Interviewer: The target is the regulatory protein RecX from a Tissierellia bacterium, possibly just one domain of it: MIEKTEWTSKGVKITLQGEEYLIHTKAYLEANVCEGQEVDLDALLLRSGYYYGLEKAEGYLIRGLRTRKQLADYLLARDFVDPLESILDFLEEMGLINDLEYARVYYEQERRHRGSYAIIQRLRQRGVASAVLAKIEMQEDPKDVLEILLKKYSFWEDIDYKEEVKRKNFLLGRGFNHETINKAIKCAKNRKLEDKD

The starting nanobody, numbered sequentially along its chain, is: QVQLVESGGGLVQPGGSLRLSCVASGFTSTYTTMNWFRQAPGKEREFVAGVSRFSGRLYYADSVKGRFTVSRDDAKNTVYLQMNSLKPEDTGVYYCKRFYVQTFESLWGQGTQVTVSS

Folding the sequences together gives this model.
């Protein structure tokens, strides 16, 4: 039975069995209870945590796109363990988190500077599942790699095997696949031959 | 006066194991949680492991998943962290944190040092 209520700027303080509880205003109003009434305290506390956790999540989402895992880690660090799955499911249902869309945006931003392997590894580190990554066609464009090569290396005439391997290894380090690298290097060498005349 | 006392830390070689305990005294409310955090030198505190009070689900930081196990003994007001396959990057001060769901207030224990080196 609710013994006392006090409305505050942070929520509604209620007293049950001599102990105080701070309840989120929305959770209290949803319960539709007042002084002298019985309440399911476990359900009320879970719902209250849900609304407080949701407010924290919304503040985090205002500052940028987040994966489901990034949001989960953010909420866990702030002790929103109990309502965690309910908050994440709601935000995903509303489209406020979406790992596939996150990955598509990330891929478009990074594909000119990183190969598919590096992009995949970075997305996995951010919590995007392999099943989600499989839905994204990550097709490397040798023209993007050629632009990197021509910006970094100005000399292409008569480069020896050791220098060619060094340049390939640089691109492998950026996560590009061998086929893309070989096409771009071949193109860079051919451009310099054409430019001689 | 509510106190949290962590124990079980120490020096251990890579690949070793430790079991941490956190005992809460002076309070028996069913509306608190106790979760594990750690702080490496020069870094911020990070979540390590926790237990959802309502669903019983266990949550772990990616860096410890599969190596650490959290468990709880409500009758003893104690939470445990079993740490296996320890790595040098696990070095730090491990804290239990008592979180009061009813007030959203936190109480930290004093911490227990875990050092993983050869």
């Amino acid at each position: 039975m609710i013994e006392k209520t006090e409305w505050t700027s942070k929520g509604v303080k209620i007293t049950l069995q001599g102990e105080e509880y701070l309840i989120h205003t929305k959770a209290y109003l949803e319960a539709n209870v007042c002084e002298g009434q019985e309440v399911d305290l476990d359900a009320l506390l879970l719902r209250s945590g849900y609304y407080y956790g949701l407010e924290k999540a919304e503040g985090y989402l205002i500052r940028g796109l987040r994966t489901r895992k990034q949001l989960a880690d953010y909420l866990l660090a702030r002790d929103f363990v109990d309502p965690l799955e309910s908050i994440l499911d709601f935000l995903e249902e509303m489209g406020l988190i979406n790992d596939l869309e996150y990955a598509r945006v990330y891929y478009e931003q990074e594909r000119r500077h990183r190969g598919s392997y590096a992009i995949i590894q970075r997305l996995r580190q951010r919590g995007v599942a392999s099943a989600v990554l499989a839905k994204i066609e990550m097709q490397e464009d040798p023209k993007d790699v050629l632009e990197i090569l021509l910006k970094k290396y100005s000399f292409w005439e008569d480069i020896d095997y050791k220098e060619e391997v060094k340049r390939k290894n640089f691109l492998l380090g950026r996560g590009f696949n061998h086929e893309t690298i070989n096409k771009a290097i071949k193109c860079a060498k051919n451009r310099k031959l054409e430019d001689k005349d | 006066q509510v106190q949290l006392v962590e124990s079980g830390g120490g020096l251990v070689q890579p690949g070793g194991s430790l079991r941490l305990s956190c005992v809460a005294s002076g309070f028996t409310s069913t509306y608190t949680t106790m979760n594990w955090f750690r702080q490496a030198p020069g870094k911020e505190r990070e979540f390590v492991a926790g237990v959802s009070r309502f669903s019983g689900r266990l949550y772990y930081a990616d860096s410890v998943k599969g190596r650490f196990t959290v468990s709880r003994d409500d009758a003893k007001n104690t939470v445990y962290l079993q740490m296996n396959s320890l790595k040098p990057e696990d070095t730090g001060v491990y804290y239990c944190k008592r979180f009061y769901v009813q007030t959203f207030e936190s109480l930290w224990g004093q911490g227990t040092q875990v050092t993983v080196s050869s």

Designer: Nothing here is measured; every structure and every effect on binding is a computed prediction.

Interviewer: In the first round, what's the likely effect of Phe104 to Gln in the binder's CDR3?

Designer: Likely no real change. The phenyl ring rests against the target's Tyr52 and Phe80, while glutamine reaches only Tyr52. That suggests the Phe80 contact is dispensable. The starting design remains the template, the best so far, on which each substitution is made.

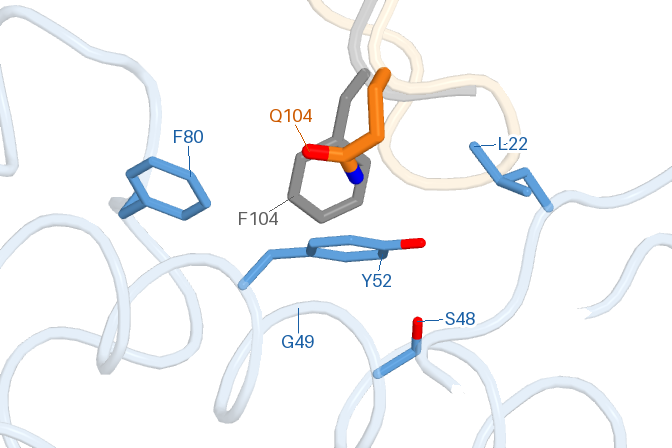
Phe104 to Gln near the target's Tyr52 and Phe80, with the old side chain gray, the new one orange and target residues blue. Each close-up shows one of several predicted models, with close polar atoms joined by dashes; the text follows the consensus of the predictions, so the two can differ.

Interviewer: Does the Thr33 to Val variant, in CDR1, retain less affinity than the template?

Designer: Yes, it is predicted to retain less. Threonine only grazes the target's Asp82, and with valine the binder has no reliable placement. The swap trades a hydroxyl for a methyl, but so faint a contact doesn't explain the loss. Thr33 stays.

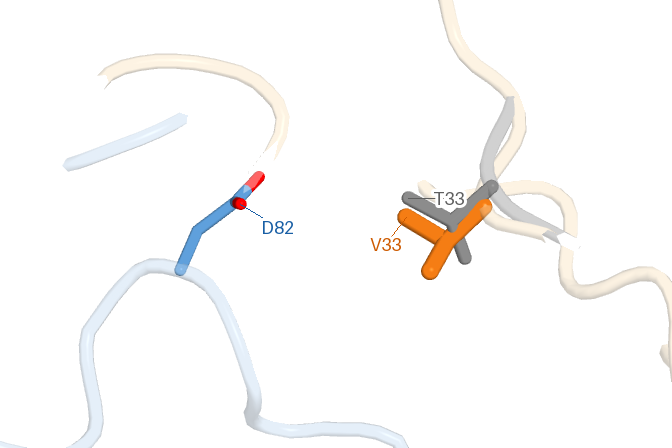
Thr33 to Val, with the target's Asp82.

Interviewer: Would Thr30 to Lys, also in CDR1, be a step backward?

Designer: Yes, predicted binding worsens. Thr30 has no lasting contact with the target, and the lysine variant's position is too uncertain to interpret, so the cause is unclear. The template is unchanged.

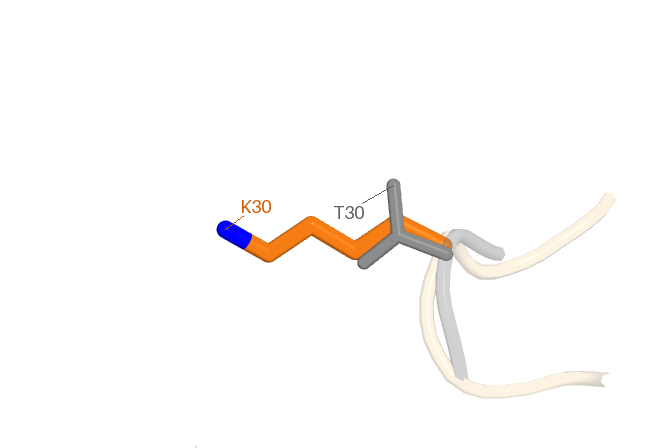
Thr30 to Lys, with no target residue close enough to be drawn.

Interviewer: What's the likely effect of Val101 to Leu in CDR3?

Designer: Likely a gain in binding. Valine brushes the target's Leu45 and Asp82, and leucine brushes only Leu45. Elsewhere, the binder's Phe54 gains a backbone hydrogen bond to Asp82. The benefit may therefore come from a small resettling of the loops rather than from leucine's own contact. Leu101 joins the template.

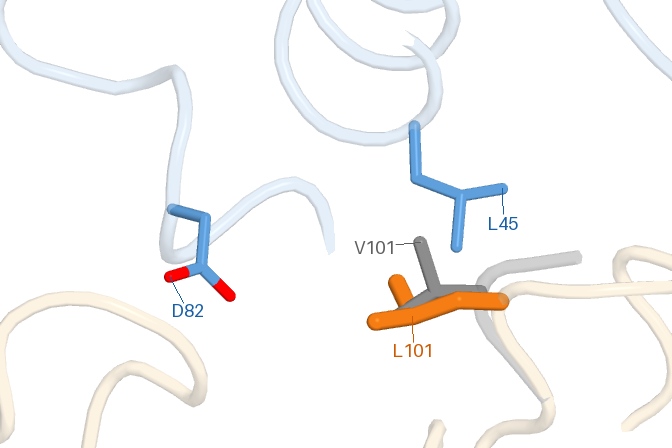
Val101 to Leu, with the target's Leu45 and Asp82.

Interviewer: Does the variant with its neighbor changed, Gln102 to Tyr, retain less affinity?

Designer: Yes, far less in the prediction. Gln102 lies against the target's Tyr21 and forms a backbone-to-backbone hydrogen bond with Leu22, on a strand. With tyrosine, no convincing complex emerges. Backbone pairing needs a close approach, which a bulky ring may obstruct. Gln102 is kept.

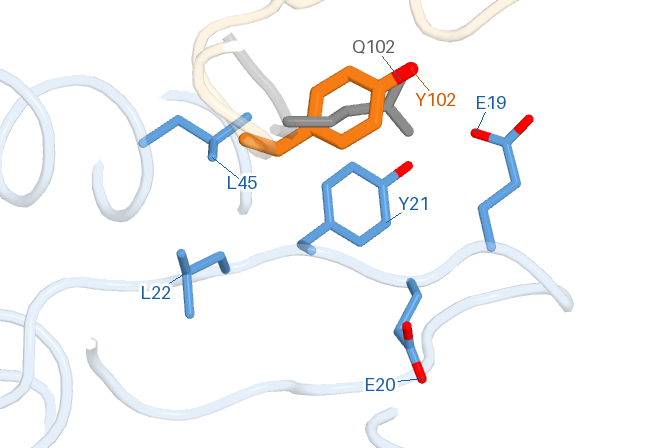
Gln102 to Tyr, with the target's Glu19, Glu20, Tyr21, Leu22 and Leu45.

Interviewer: Would Phe104 to Arg be a step backward?

Designer: No, it is a large predicted step forward, and Arg104 enters the template. Arginine keeps the contact with the target's Tyr52 and gives up Phe80. A long polar side chain can lie along a ring while its tip stays in water. Still, glutamine made the same contact earlier without a gain, so the contacts don't account for this one.

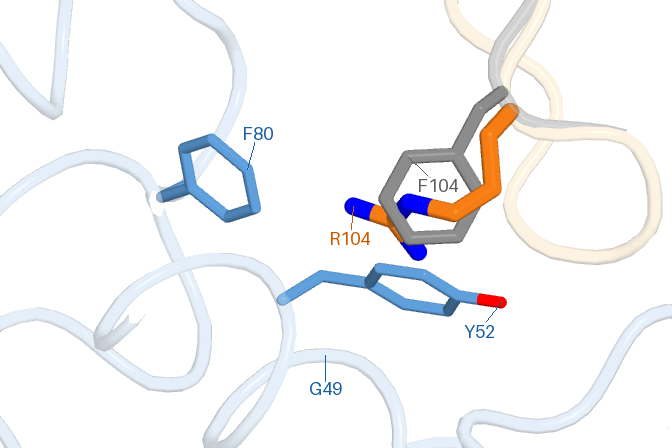
Phe104 to Arg, with the target's Gly49, Tyr52 and Phe80.

Interviewer: What's the likely effect of Arg104 to Gln from there?

Designer: Likely no real change. Both sit against the target's Tyr52, so the positive charge seems unnecessary. Glutamine merely matched phenylalanine in the first round, yet with Leu101 present it matches arginine, which suggests that the preference here depends on the rest of the loop. Arg104 stays.

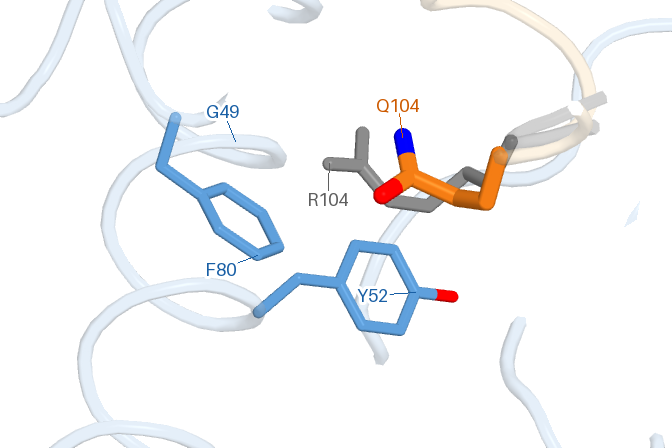
Arg104 to Gln, with the target's Gly49, Tyr52 and Phe80.

Interviewer: On this template, does the Thr33 to Val variant retain less affinity?

Designer: No, it is expected to retain about the same. Threonine's faint touch on the target's Asp82 gives way to a hydrophobic contact with Val81. The earlier penalty is gone, perhaps because the altered CDR3 steadies the complex. With no gain, Thr33 remains.

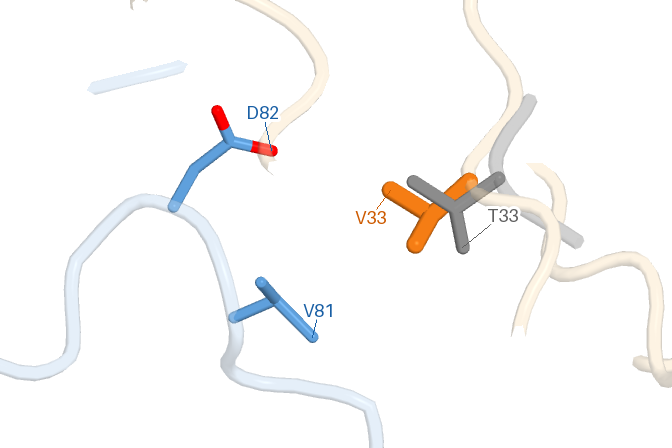
Thr33 to Val, with the target's Val81 and Asp82.

Interviewer: Would Tyr31 to Arg, in CDR1, be a step backward?

Designer: Yes, modelled binding worsens. Tyrosine nestles against the target's Tyr21, Leu41, Asp42 and Leu45, and hydrogen bonds to Asp42. Arginine still meets the leucines and forms a salt bridge with Asp42, but loses Tyr21. This largely hydrophobic patch probably suits a broad ring better than a flexible, charged chain. Tyr31 is kept.

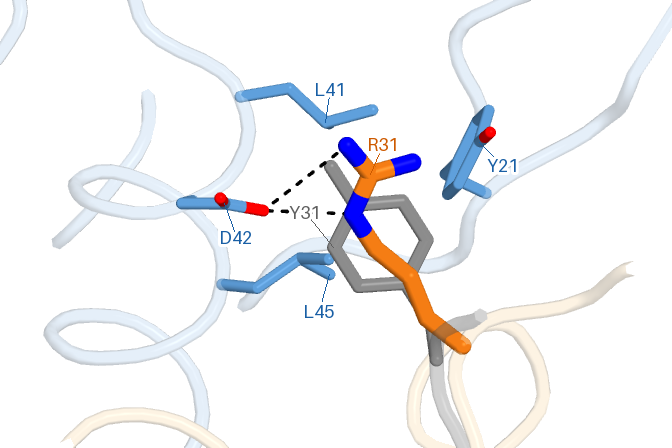
Tyr31 to Arg, with the target's Tyr21, Leu41, Asp42 and Leu45.

Interviewer: What's the likely effect of Phe54 to Thr in CDR2?

Designer: Likely no real change. Phenylalanine touches the target's Asp42, Leu46 and Asp82, with a backbone hydrogen bond to Asp82. Threonine keeps only a packing contact with Asp82. Meanwhile Asp42 changes partners, gaining a salt bridge from the binder's Arg53 and losing its hydrogen bond from Tyr31. These shifts may offset each other. Phe54 stays.

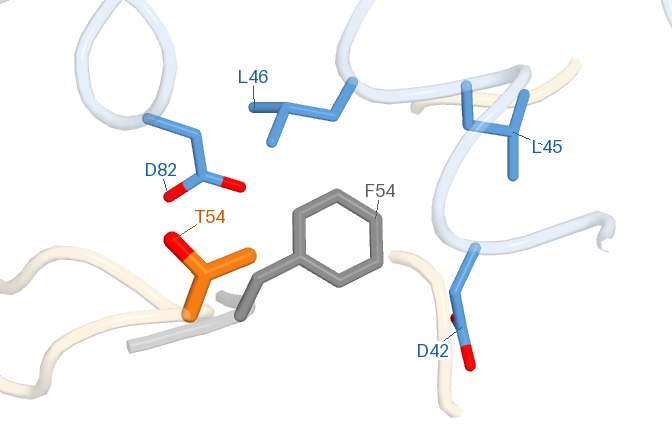
Phe54 to Thr, with the target's Asp42, Leu45, Leu46 and Asp82.

Interviewer: Does the Val51 to Ile variant, also in CDR2, retain less affinity?

Designer: No, its predicted affinity is about the same. Either residue only skims the target's Val81, so the extra carbon appears to find nothing useful to fill. The template keeps Val51.

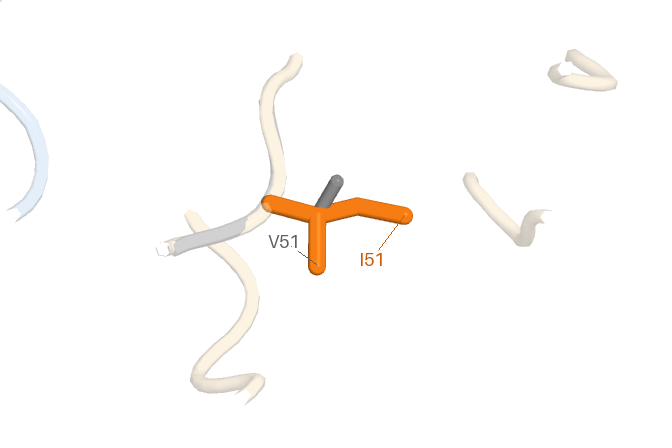
Val51 to Ile, with no target residue near enough to be drawn.

Interviewer: Would Arg53 to Leu, in the same loop, be a step backward?

Designer: No, a step forward in the prediction. Arg53 has a backbone hydrogen bond to the target's Asp82, whereas leucine makes no consistent contact. But the interface rearranges. The binder's Thr33 and Asn35 gain hydrogen bonds to the target's Asp79, and its Ser55 gains one to Asp82. In exchange, its Phe37, Phe47 and Phe54 lose contact with the target's Ala77, Leu76 and Leu46, respectively. The gain plausibly comes from this new seating against the acidic loop. Leu53 is carried forward.

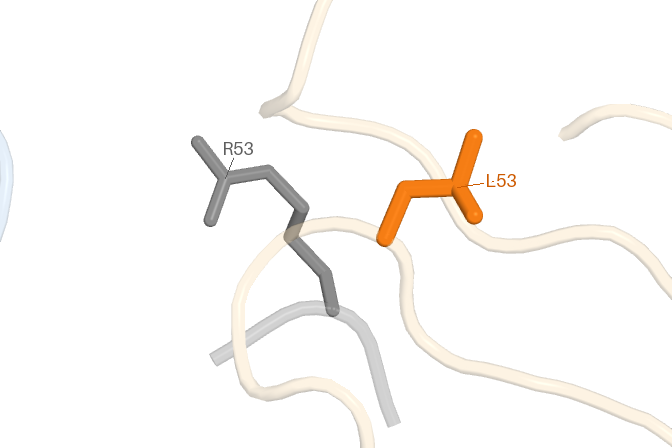
Arg53 to Leu, with the old binder laid onto the new pose and no target residue close enough to be drawn.

Interviewer: What's the likely effect of Ser52 to Tyr next door?

Designer: Likely a large loss in binding. The small serine hydrogen bonds to the target's Asp82, and the tyrosine variant finds no dependable binding position. Tyrosine has a hydroxyl too, but holds it much farther out, on a ring that probably crowds the target's loop. Ser52 stays.

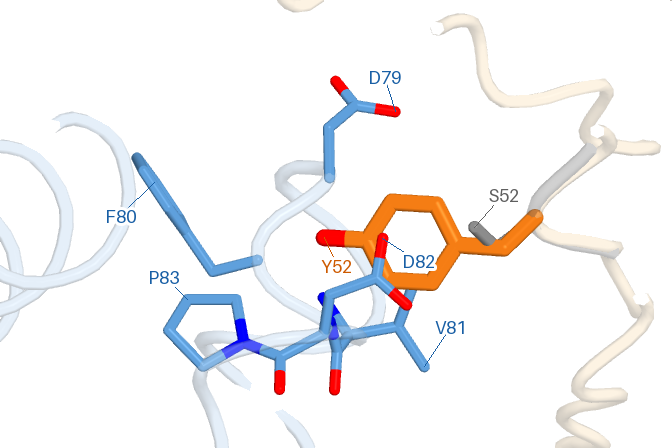
Ser52 to Tyr, with the variant laid onto the earlier design's pose beside the target's Asp79 through Pro83.

Interviewer: With the template as it now stands, does the Thr30 to Lys variant retain less affinity?

Designer: No, computed affinity holds about level this time. Threonine has no stable partner, while lysine reaches the target's Asp42 to form a salt bridge. Exposed charge pairs often add little, because water already satisfies both partners. Thr30 remains.

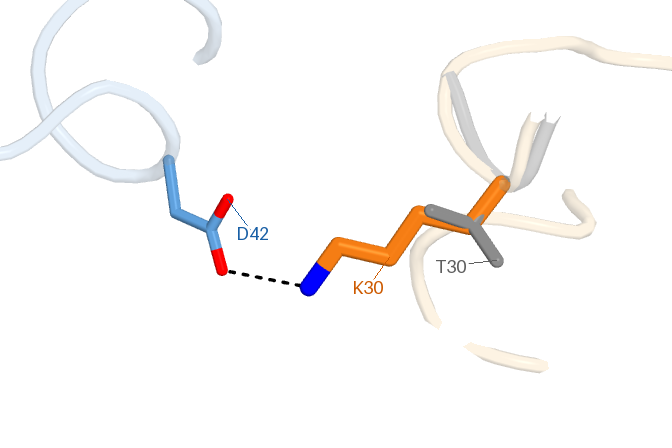
Thr30 to Lys, with the target's Asp42.

Interviewer: Would Ser55 to Gly, in CDR2, be a step backward?

Designer: Yes, binding is expected to worsen. Glycine loses serine's hydrogen bond to the target's Asp82, and the binder's Thr33 and Asn35 lose theirs to Asp79. Its Phe47 moves from the target's Ala77 back to Leu76, its Phe37 regains Ala77, and its Ser52 settles against Asp82. That partly reverses the rearrangement seen with Leu53, suggesting that Ser55 helps hold the newer seating. Serine is kept.

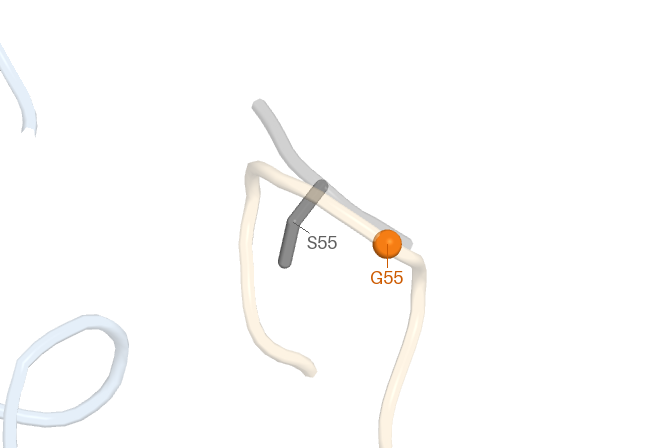
Ser55 to Gly, with the old binder laid onto the new pose and no target residue close enough to be drawn.

Interviewer: What's the likely effect of Thr33 to Val, now that the threonine has a hydrogen bond?

Designer: Likely no real change. Valine can't hydrogen bond to the target's Asp79, but it fits against that residue and Val81, which may compensate. Thr33 stays.

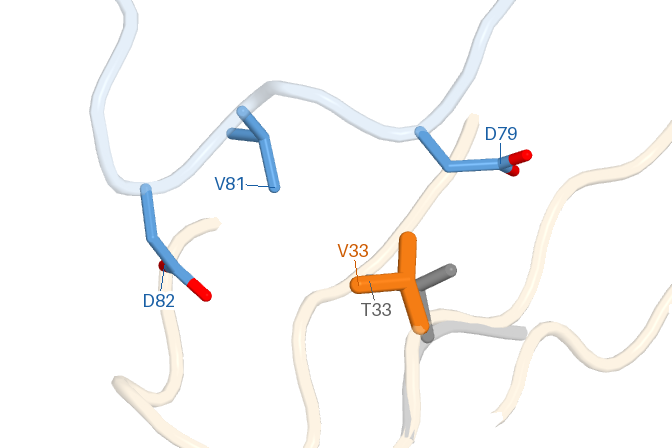
Thr33 to Val, with the target's Asp79, Val81 and Asp82.

Interviewer: Does the Ser106 to His variant, in CDR3, retain less affinity?

Designer: Yes, it is predicted to retain far less. Serine hardly reaches the target's Asp79, while histidine hydrogen bonds to it, so the contacts alone don't explain the drop. Possibly the larger ring disturbs a site already occupied by the binder's Thr33, Asn35, Lys97 and Phe99. Ser106 is kept.

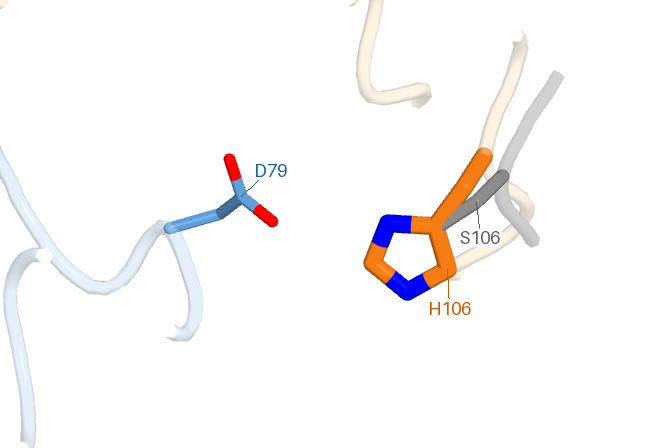
Ser106 to His, with the target's Asp79.

Interviewer: Which design comes out best overall?

Designer: The one carrying Val101 to Leu, Phe104 to Arg and Arg53 to Leu. It is predicted to bind far better than the start, with a confidently modelled interface. Its sequence is: QVQLVESGGGLVQPGGSLRLSCVASGFTSTYTTMNWFRQAPGKEREFVAGVSLFSGRLYYADSVKGRFTVSRDDAKNTVYLQMNSLKPEDTGVYYCKRFYLQTRESLWGQGTQVTVSS

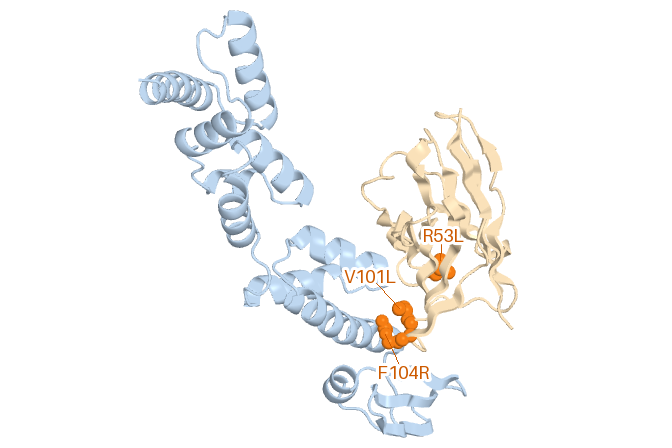
The whole final complex, with the target pale blue, the binder pale orange and the side chains that differ from the start as orange spheres.

Interviewer: What does this target want from a binder?

Designer: The predictions favor compact hydrogen-bond donors around its acidic loop. The binder's Ser52 and Ser55 engage the target's Asp82, while its Thr33 and Asn35 engage Asp79, alongside a salt bridge from Lys97 and the ring of Phe99. Of these, the serines look important, whereas position 33 tolerates valine in the later templates.

They also favor tyrosine at binder position 31, against the target's Leu41, Asp42 and Leu45, and glutamine at 102, which pairs with the strand at Leu22 and, in the final design, hydrogen bonds to Glu19 and the backbone of Glu20. Leucine is preferred at 53 and 101, apparently for indirect reasons. With Leu101 in place, a long polar side chain at 104 suits the target's Tyr52.

Other contacts go untested: the binder's Phe47 and Tyr59 cover the target's Ala77, Leu76 and Val81, and its Arg57 and Asp62 form salt bridges with Glu85 and Lys69, though Asp62 also sits near the like-charged Asp73.

The predictions argue against bulky rings at binder positions 52, 102 and 106, glycine at 55 and arginine at 31. Nor do they reward simply adding positive charge opposite this acidic surface: salt bridges to the target's Asp42 from positions 30 and 31 bring no predicted gain.